Substitutions in a nanobody against a RelE/ParE family toxin

The target is a bacterial type II toxin-antitoxin system RelE/ParE family toxin.

Target sequence: MEMRIEWSEISERQLKEIFNYYSIEATPTIAKKIINRIINRVFILKDHPLSGPKEELLSEYPEEFRYLVESNYKIIYWIRNDVITIASVFDCRQNPVKMKKLLE

Starting nanobody, numbered sequentially along the chain: QGQLVESGGGLVQPGGSLRLSCADAGSIFFFSTMGWYRQAPGKERELVARIDYNDGINYADFVKGRFTISRDNAKSTLYLQMNSLKPEDTAMYYCAKNGPGDTSDDFLYWGQGTRVTVSA

Predicted starting complex, target first:
């Protein structure tokens, strides 16, 4: 039985924003490499779904959010049934209050 | 996800051409596997063409040489150029998409479809 990765609309938008940022600040080739690194990090969860520690800033929510870190990014996810939902790809250098607002 | 919206269908004579478009009006689809499917009345939905997130392309056997899948990441639009149309191509055509990195043939997100009718 294999788990499925699903991306929230917020997380897809964040990937687009990251891609656009690095396409301008570096090159589209570098931007694609950064996005692929994030995607590959996420897909490790299919084999290790509980590997991310619980996210204490979101502990009040019933989803039991967890996170992974890849470069400057925090990947917020949660699990229900056989589906892993990527809730956010958040820049760790931003104010954590913004992360909570995006997920509300 | 945003909504996948197909357009470009219509009535065309045999031998004619149509270009189908699929836009994601509310979000993005880049780094996604996408595909075109069709369903004729009384038949099961079948794959026409797919393009994976690294631009690998696959066509159903019945399509070879007549249809071309492509996409424009800047416009967030998927295309199906359909040439040399036959009455057998009459069907509802659907756009489908997975999320980033997901290469499953079991697509998660579907448009409402655009009708293609090939008749004299």
């Amino acid at each position: 039985m294999e788990m499925r990765i699903e991306w929230s609309e917020i997380s897809e938008r964040q990937l687009k924003e990251i891609f656009n940022y690095y396409s301008i600040e570096a090159t589209p080739t570098i931007a694609k490499k950064i996005i692929n690194r994030i995607i590959n990090r996420v897909f490790i969860l299919k084999d290790h779904p509980l590997s991310g520690p619980k996210e204490e800033l979101l502990s009040e929510y019933p989803e039991e959010f967890r996170y992974l870190v890849e470069s400057n990014y925090k990947i917020i996810y949660w699990i229900r049934n056989d589906v892993i939902t990527i809730a956010s790809v958040f820049d760790c250098r931003q104010n954590p209050v913004k992360m909570k607002k995006l997920l509300e | 996800q945003g909504q996948l919206v197909e357009s470009g269908g219509g009535l065309v004579q045999p031998g004619g051409s149509l270009r189908l478009s699929c836009a994601d009006a509310g979000s993005i689809f880049f780094f996604s596997t996408m595909g075109w499917y069709r369903q004729a009345p009384g038949k099961e939905r079948e794959l026409v063409a797919r393009i994976d997130y690294n631009d690998g392309i696959n066509y159903a056997d019945f399509v070879k040489g007549r249809f071309t899948i492509s996409r424009d990441n800047a416009k967030s639009t998927l295309y199906l150029q359909m040439n040399s149309l036959k009455p057998e191509d009459t069907a509802m055509y659907y756009c489908a998409k997975n999320g980033p990195g997901d290469t499953s043939d079991d697509f998660l997100y579907w448009g409402q479809g655009t009708r293609v009718t090939v008749s004299a």

All structures and binding outcomes here are computed predictions, and none comes from an assay.

Candidate 1. Problem: Phe30, in the binder's CDR1, rests against target Phe19. What happens on changing Phe30 to Met? Solution: The substitution is expected to enhance affinity, and this candidate becomes the incumbent. Met30 keeps the Phe19 contact, while binder Phe31 reaches target Asn36 and binder Ser76 gains a hydrogen bond to target Lys16. A flexible hydrophobic chain may let the loop settle more easily than a rigid ring does.

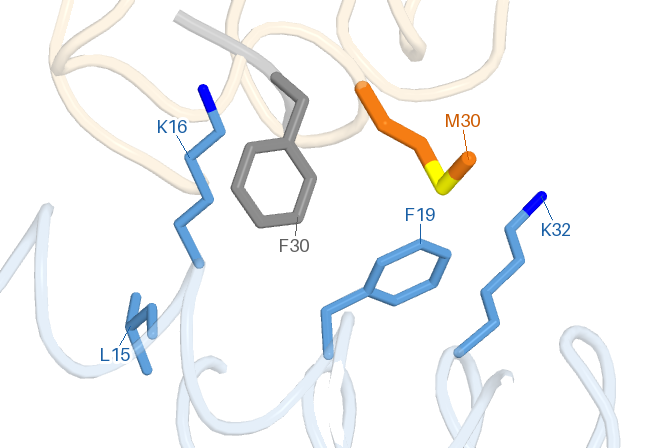
Phe30 to Met beside target Leu15, Lys16, Phe19 and Lys32, with the old side chain gray, the new one orange and target residues blue. These views use one predicted model apiece and draw its polar contacts as dashes; only those that persist from model to model count as bonds in the text.

Candidate 2. Problem: Binder Ile28, also in CDR1, lies against target Leu15, Lys16 and Phe19. How does Ile28 to His fare? Solution: It is expected to reduce affinity sharply, so Ile28 stays. The pose shifts, and His28 gives up those partners to touch and hydrogen bond with target Glu12. Binder Phe31 moves from target Lys32 and Asn36 toward Leu15 and Lys16. The new polar bond apparently cannot repay the lost hydrophobic fit.

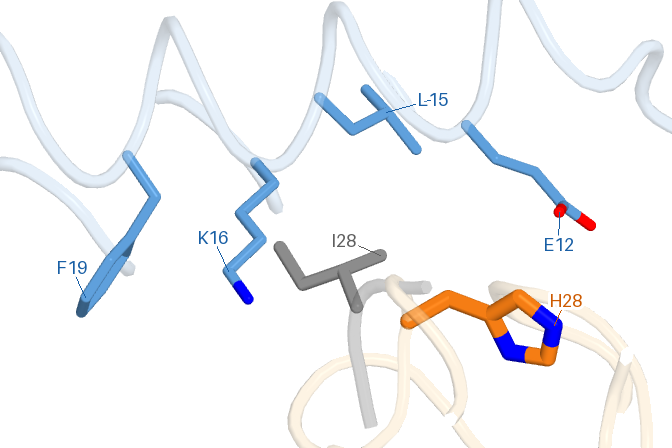
Ile28 to His, with target Glu12, Leu15, Lys16 and Phe19.

Candidate 3. Problem: Binder Ser27 in CDR1 only grazes target Glu12 and Lys16. In CDR3, Gly101 skims target Ile39 and Phe43, and Tyr109 skims target Trp7. What follows from Ser27 to Arg, Gly101 to Arg and Tyr109 to Val? Solution: Together they are expected to enhance affinity, and all three join Met30 in the incumbent. Arg27 lies along target Glu9 and Glu12, forming a salt bridge with Glu12. Arg101 covers target Ile39 and Phe43 and hydrogen bonds to Asn40, while Val109 has no lasting contact. Arginine's long stem and charged tip plausibly suit both sites, though this comparison cannot divide the credit.

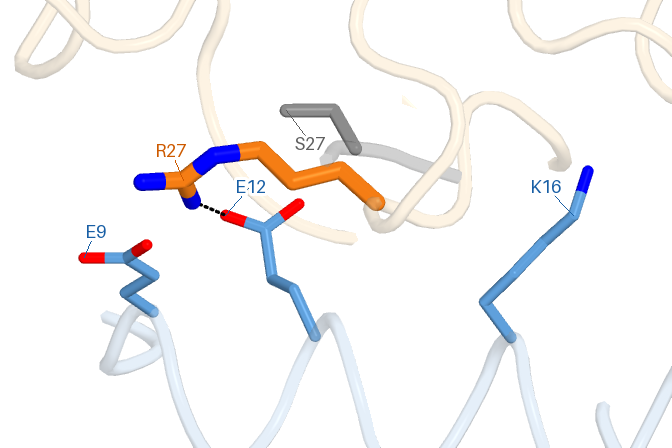
Ser27 to Arg, with target Glu9, Glu12 and Lys16.

Candidate 4. Problem: Binder Arg27 pairs with target Glu12, Met30 now touches target Phe19 and Lys32, and Arg101 meets target Ile39, Asn40 and Phe43. What do Arg27 to Ser, Met30 to Phe and Arg101 to Gly do? Solution: These reversions are expected to reduce affinity greatly, and the incumbent stands. In a shifted pose, Ser27 and Phe30 have no consistent partners, and Gly101 only brushes Ile39 and Phe43. Val109 is the sole remaining change from the start, so it seems unable to supply the earlier gains alone.

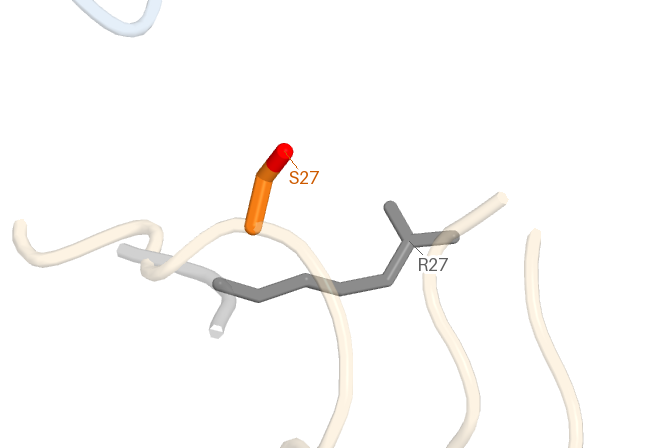
Arg27 to Ser, with the old binder laid onto the new pose and no target residue close enough to draw.

Candidate 5. Problem: Binder Lys97 in CDR3 forms a salt bridge with target Glu12. What is the effect of Lys97 to Arg? Solution: Although the charge is preserved, the substitution is expected to reduce affinity substantially and is dropped. Arg97 still bridges to Glu12. Binder Pro100 gains contact with that glutamate, and binder Ser104 loses target Arg4. These small differences do not explain so large a decline.

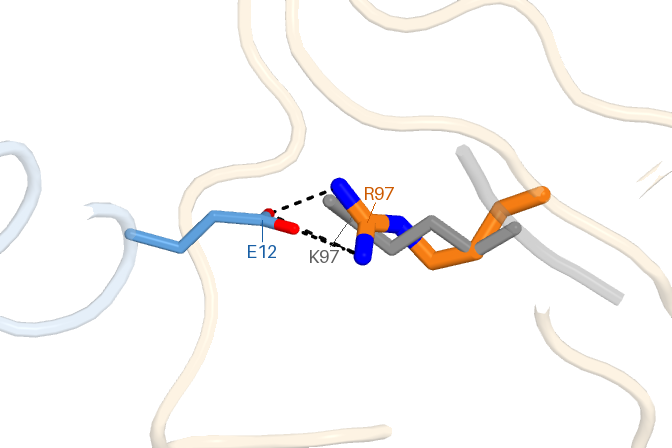
Lys97 to Arg, with target Glu12.

Candidate 6. Problem: Binder Arg27 runs along target Glu9 and pairs with Glu12. What comes of Arg27 to Leu? Solution: Leucine is expected to reduce affinity severely, so arginine remains. No reliable pose emerges, leaving the new contacts unknown. A branched hydrocarbon is probably a poor neighbor for two carboxylates, whose charge it cannot offset.

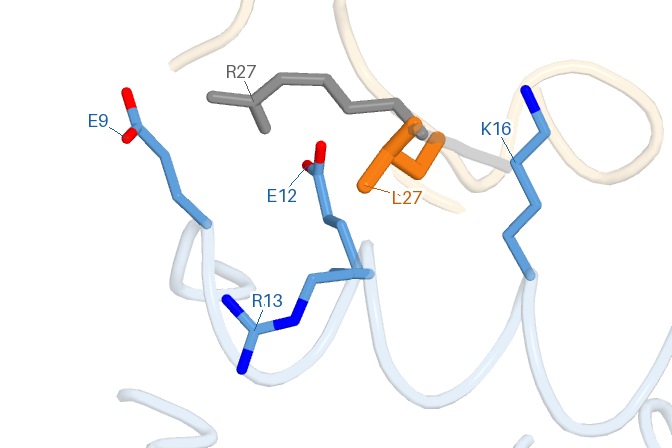
Arg27 to Leu, with target Glu9, Glu12, Arg13 and Lys16.

Candidate 7. Problem: Binder Leu108, late in CDR3, sits against the target's strand residues Arg4 and Glu6. How does Leu108 to Gly compare? Solution: It is expected to reduce affinity markedly and is not kept. The binder can no longer be placed with confidence. Glycine removes the side chain that covers the strand and may also loosen the loop.

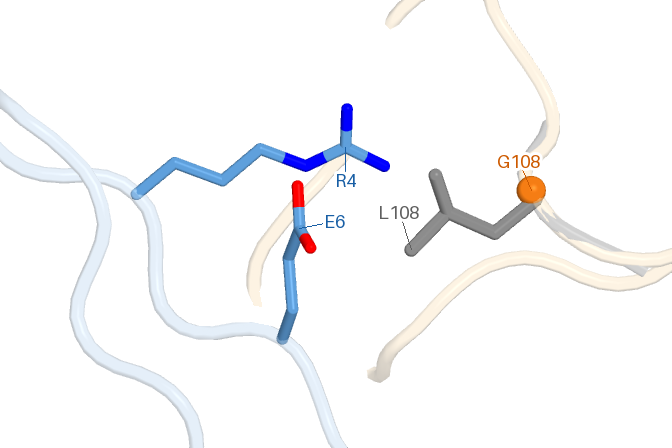
Leu108 to Gly, laid onto the earlier design's pose, with target Arg4 and Glu6.

Candidate 8. Problem: Binder Gly26 grazes target Glu12, Arg13 and Lys16, and Arg27 bridges to Glu12. Pro100 in CDR3 touches target Trp7 and Ile39, with a backbone hydrogen bond to Trp7. What about Gly26 to Tyr, Arg27 to Glu and Pro100 to Leu? Solution: The set is expected to reduce affinity greatly, and the incumbent holds. The pose is uncertain. Repulsion between Glu27 and the target's glutamates is plausible, but added bulk or the loss of proline's rigidity could also contribute.

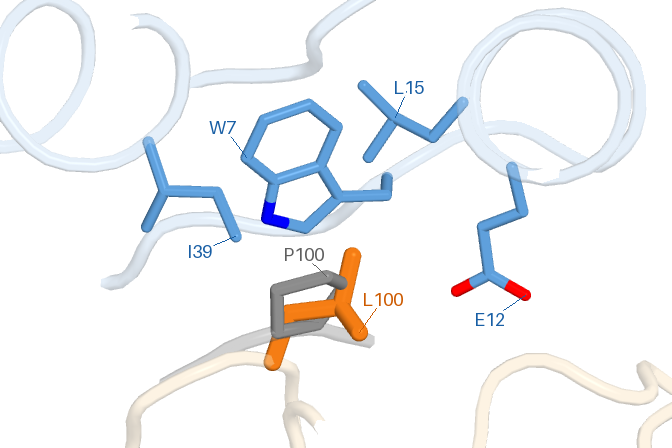
Pro100 to Leu, with target Trp7, Glu12, Leu15 and Ile39.

Candidate 9. Problem: Binder Arg27 faces target Glu9 and Glu12. Where does Arg27 to Gln, a polar but neutral replacement, lead? Solution: Glutamine is expected to reduce affinity steeply and is set aside. There is no dependable pose to inspect. Taken with leucine, the result suggests that neither hydrophobic contact nor neutral hydrogen bonding replaces arginine's charge and reach.

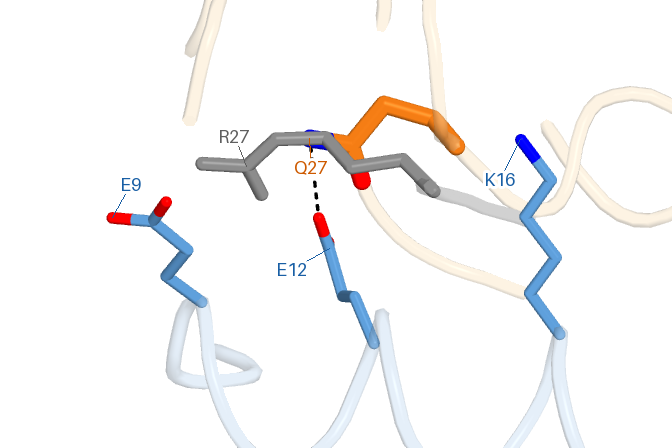
Arg27 to Gln, with target Glu9, Glu12 and Lys16.

Candidate 10. Problem: Binder Met30 leans on target Phe19 and Lys32. What does Met30 to Trp bring? Solution: It is expected to reduce affinity by a wide margin, so Met30 stays. Trp30 keeps both partners and adds target Ile35, but the binder's framework residues Asn73 and Ala74 lose their backbone hydrogen bonds to target Lys16. Since methionine also outperforms phenylalanine, an aromatic ring here may disturb the surrounding fit.

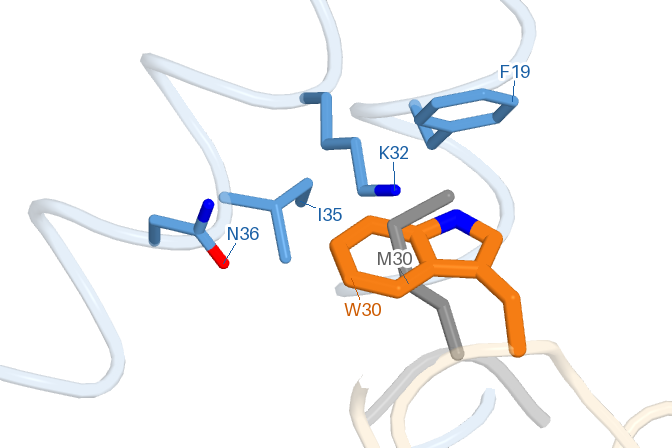
Met30 to Trp, with target Phe19, Lys32, Ile35 and Asn36.

Candidate 11. Problem: Binder Phe31 spans target Lys32, Ile35, Asn36 and Ile39, while Arg27 pairs with target Glu12 and Leu108 covers target Arg4 and Glu6. How do Arg27 to Lys, Phe31 to Ile and Leu108 to Val fare? Solution: Jointly they are expected to reduce affinity sharply, and none is adopted. No trustworthy pose results. Each preserves charge or hydrophobicity in a smaller side chain, so reach and shape probably matter at one or more of these positions.

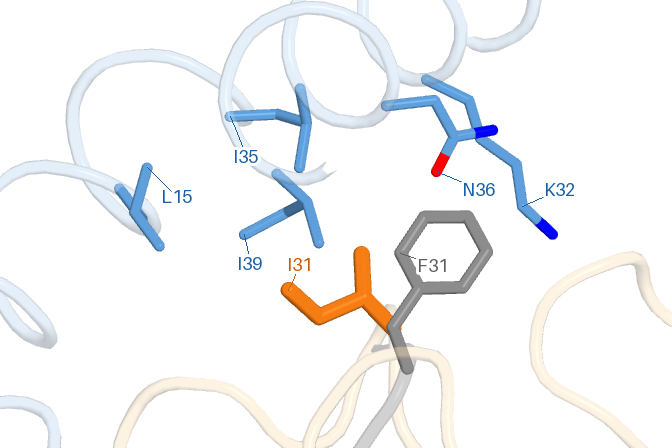
Phe31 to Ile, with target Leu15, Lys32, Ile35, Asn36 and Ile39.

Candidate 12. Problem: In the binder's CDR3, Pro100 meets target Trp7 and Ile39, Asp102 forms a salt bridge with target Arg4, and Leu108 touches target Arg4 and Glu6. What follows from Pro100 to Thr, Asp102 to Tyr and Leu108 to Trp? Solution: The incumbent remains, as this combination is expected to reduce affinity heavily. Its placement is unresolved. Losing the charge pair and crowding the strand are possible causes that cannot be separated here.

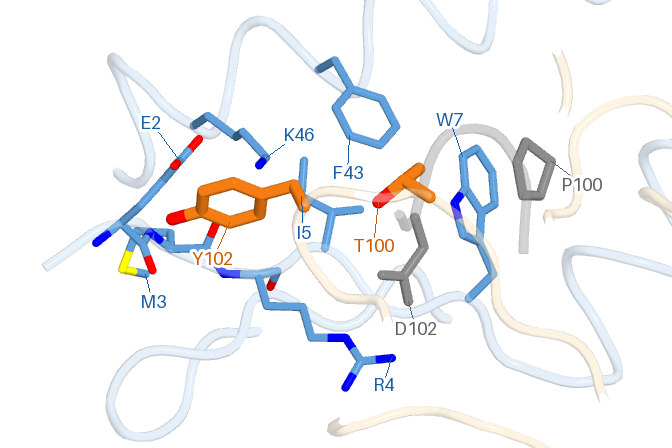
Pro100 to Thr and Asp102 to Tyr, laid onto the earlier design's pose, with target residues including Arg4, Ile5, Trp7 and Phe43.

Candidate 13. Problem: Binder Phe31 contacts target Lys32, Ile35, Asn36 and Ile39, Lys97 bridges to target Glu12, and Ser104 in CDR3 touches target Arg4. What happens with Phe31 to Tyr, Lys97 to Gly and Ser104 to Gly? Solution: They are expected to reduce affinity greatly and are discarded. Tyr31 loses Ile35, Gly97 has no salt bridge, and Gly104 scarcely reaches Arg4. Binder Asn98 also loses its hydrogen bond to Arg4. The decline may reflect several anchors weakening at once.

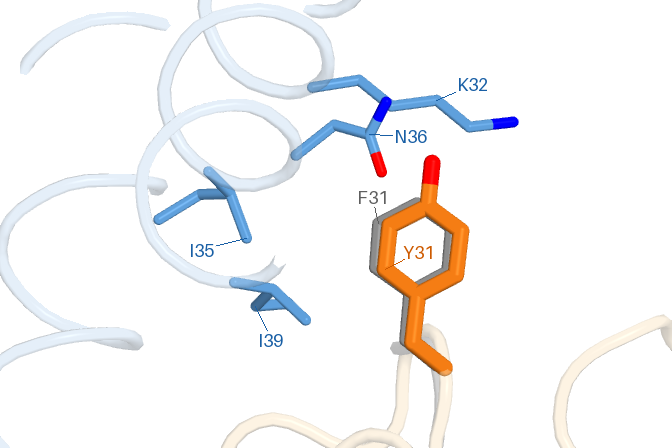
Phe31 to Tyr, with target Lys32, Ile35, Asn36 and Ile39.

Candidate 14. Problem: Binder Arg27 meets target Glu9 and Glu12, Met30 meets target Phe19 and Lys32, and Gly99 in CDR3 skims target Trp7 and Glu12. What do Arg27 to Ser, Met30 to Leu and Gly99 to Ser yield? Solution: This trio is expected to reduce affinity severely, leaving the incumbent in place. No clear pose is found. Losing Arg27 is a likely contributor, given its single substitutions, but the other two changes are not tested alone.

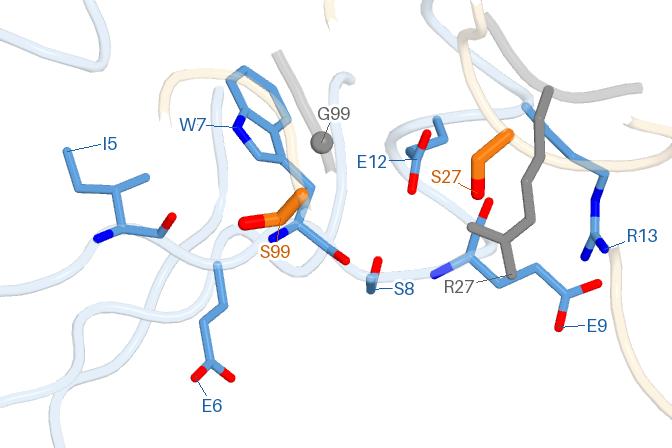
Arg27 to Ser and Gly99 to Ser, laid onto the earlier design's pose, with target residues including Trp7, Glu9 and Glu12.

Candidate 15. Problem: Binder Ser104 rests against target Arg4. What is the effect of Ser104 to Thr? Solution: One added methyl group is expected to reduce affinity substantially, so serine is retained. The prediction offers no reliable pose. Branching near the backbone might crowd Arg4 or reshape the loop, but there are no contacts to confirm this.

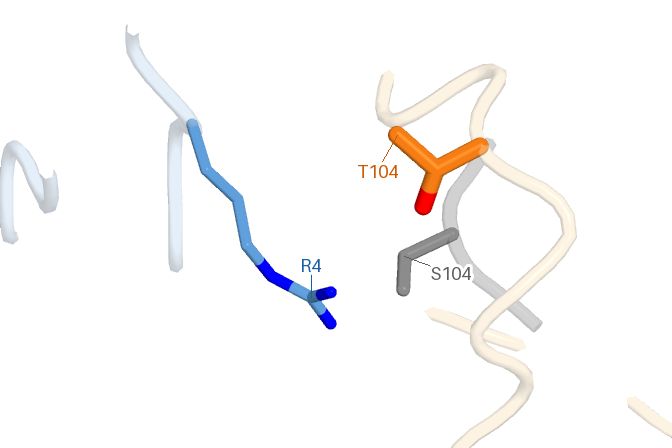
Ser104 to Thr, with target Arg4.

Candidate 16. Problem: Binder Arg27 pairs with target Glu12, Arg101 engages target Ile39, Asn40 and Phe43, and Leu108 covers target Arg4 and Glu6. How do Arg27 to Ser, Arg101 to Gly and Leu108 to Gln compare? Solution: They are expected to reduce affinity markedly and are not carried forward. All three positions keep only glancing contacts, and binder Asn73 and Ala74 release target Lys16. Binder Phe31 and Pro100 find some new partners, apparently too little to compensate.

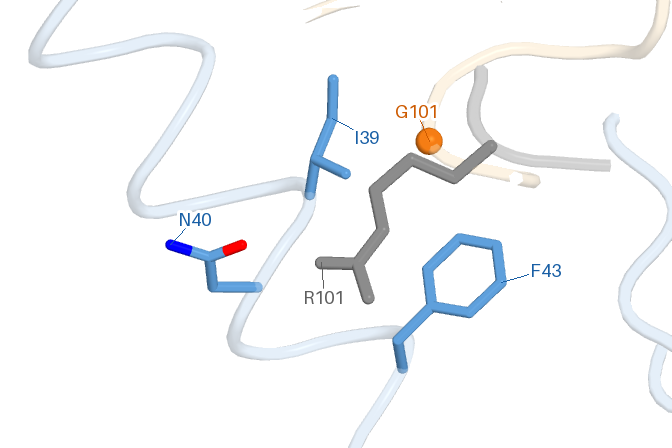
Arg101 to Gly, with target Ile39, Asn40 and Phe43.

Candidate 17. Problem: Binder Ile28 nestles among target Glu12, Leu15, Lys16 and Ile35, with Arg27 at target Glu9 and Glu12 and Leu108 at target Arg4 and Glu6. What comes of Arg27 to Asn, Ile28 to Val and Leu108 to Phe? Solution: The combination is expected to reduce affinity sharply, and the incumbent is unchanged. The binder's position is uncertain. Removing arginine's charge probably contributes, while the effects of the shorter valine and bulkier phenylalanine cannot be isolated.

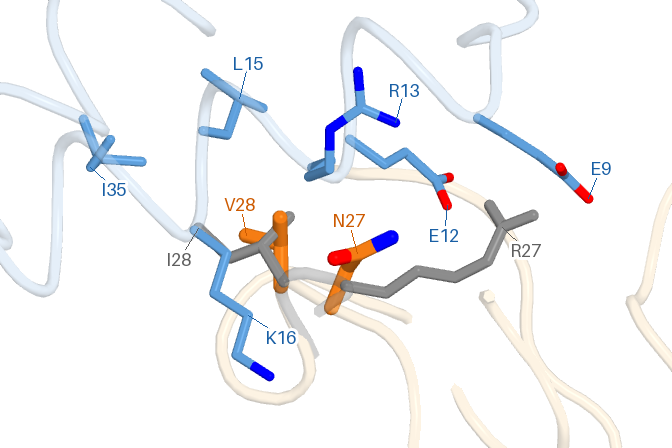
Ile28 to Val and Arg27 to Asn, with target Glu9, Glu12, Arg13, Leu15, Lys16 and Ile35.

The best design overall is candidate 3, carrying Ser27 to Arg, Phe30 to Met, Gly101 to Arg and Tyr109 to Val. Together these are expected to enhance affinity greatly over the start, and the interface is predicted with confidence.

Final sequence: QGQLVESGGGLVQPGGSLRLSCADAGRIFMFSTMGWYRQAPGKERELVARIDYNDGINYADFVKGRFTISRDNAKSTLYLQMNSLKPEDTAMYYCAKNGPRDTSDDFLVWGQGTRVTVSA

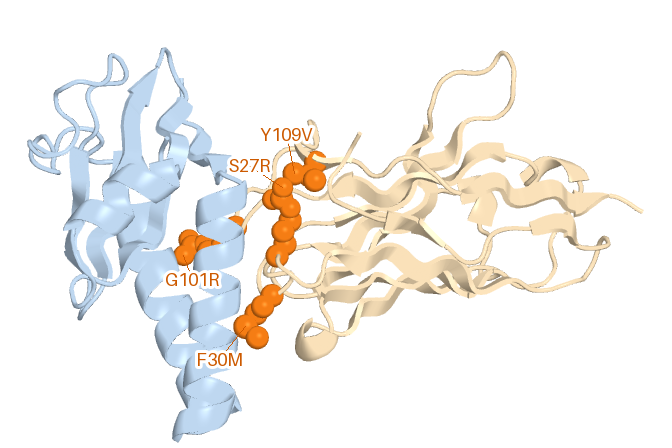
The whole final complex, with the target pale blue, the binder pale orange and side chains that differ from the start as orange spheres.

What, then, does this target want from a binder? At target Glu9 and Glu12, the predictions favor positive charge of a particular shape: arginine at binder position 27 and lysine at 97. Across the helical surface that includes target Leu15, Phe19, Ile35 and Ile39, they favor hydrophobic binder residues Ile28, Met30 and Phe31, with framework Asn73, Ala74 and Ser76 hydrogen bonding to target Lys16. Binder Arg101 extends coverage to target Asn40 and Phe43, although its benefit, like that of Phe31, is never isolated.

Along the target's strand, the favored design sets binder Pro100 against target Trp7 and surrounds target Arg4 with polar Asn98, acidic Asp102 and Asp106, small Ser104 and hydrophobic Leu108. Among single binder substitutions, the predictions disfavor leucine or glutamine at 27, histidine at 28, aromatic rings at 30, arginine at 97, threonine at 104 and glycine at 108. They favor a close match in size and shape as well as chemistry, since even a conservative substitution can carry a large predicted cost.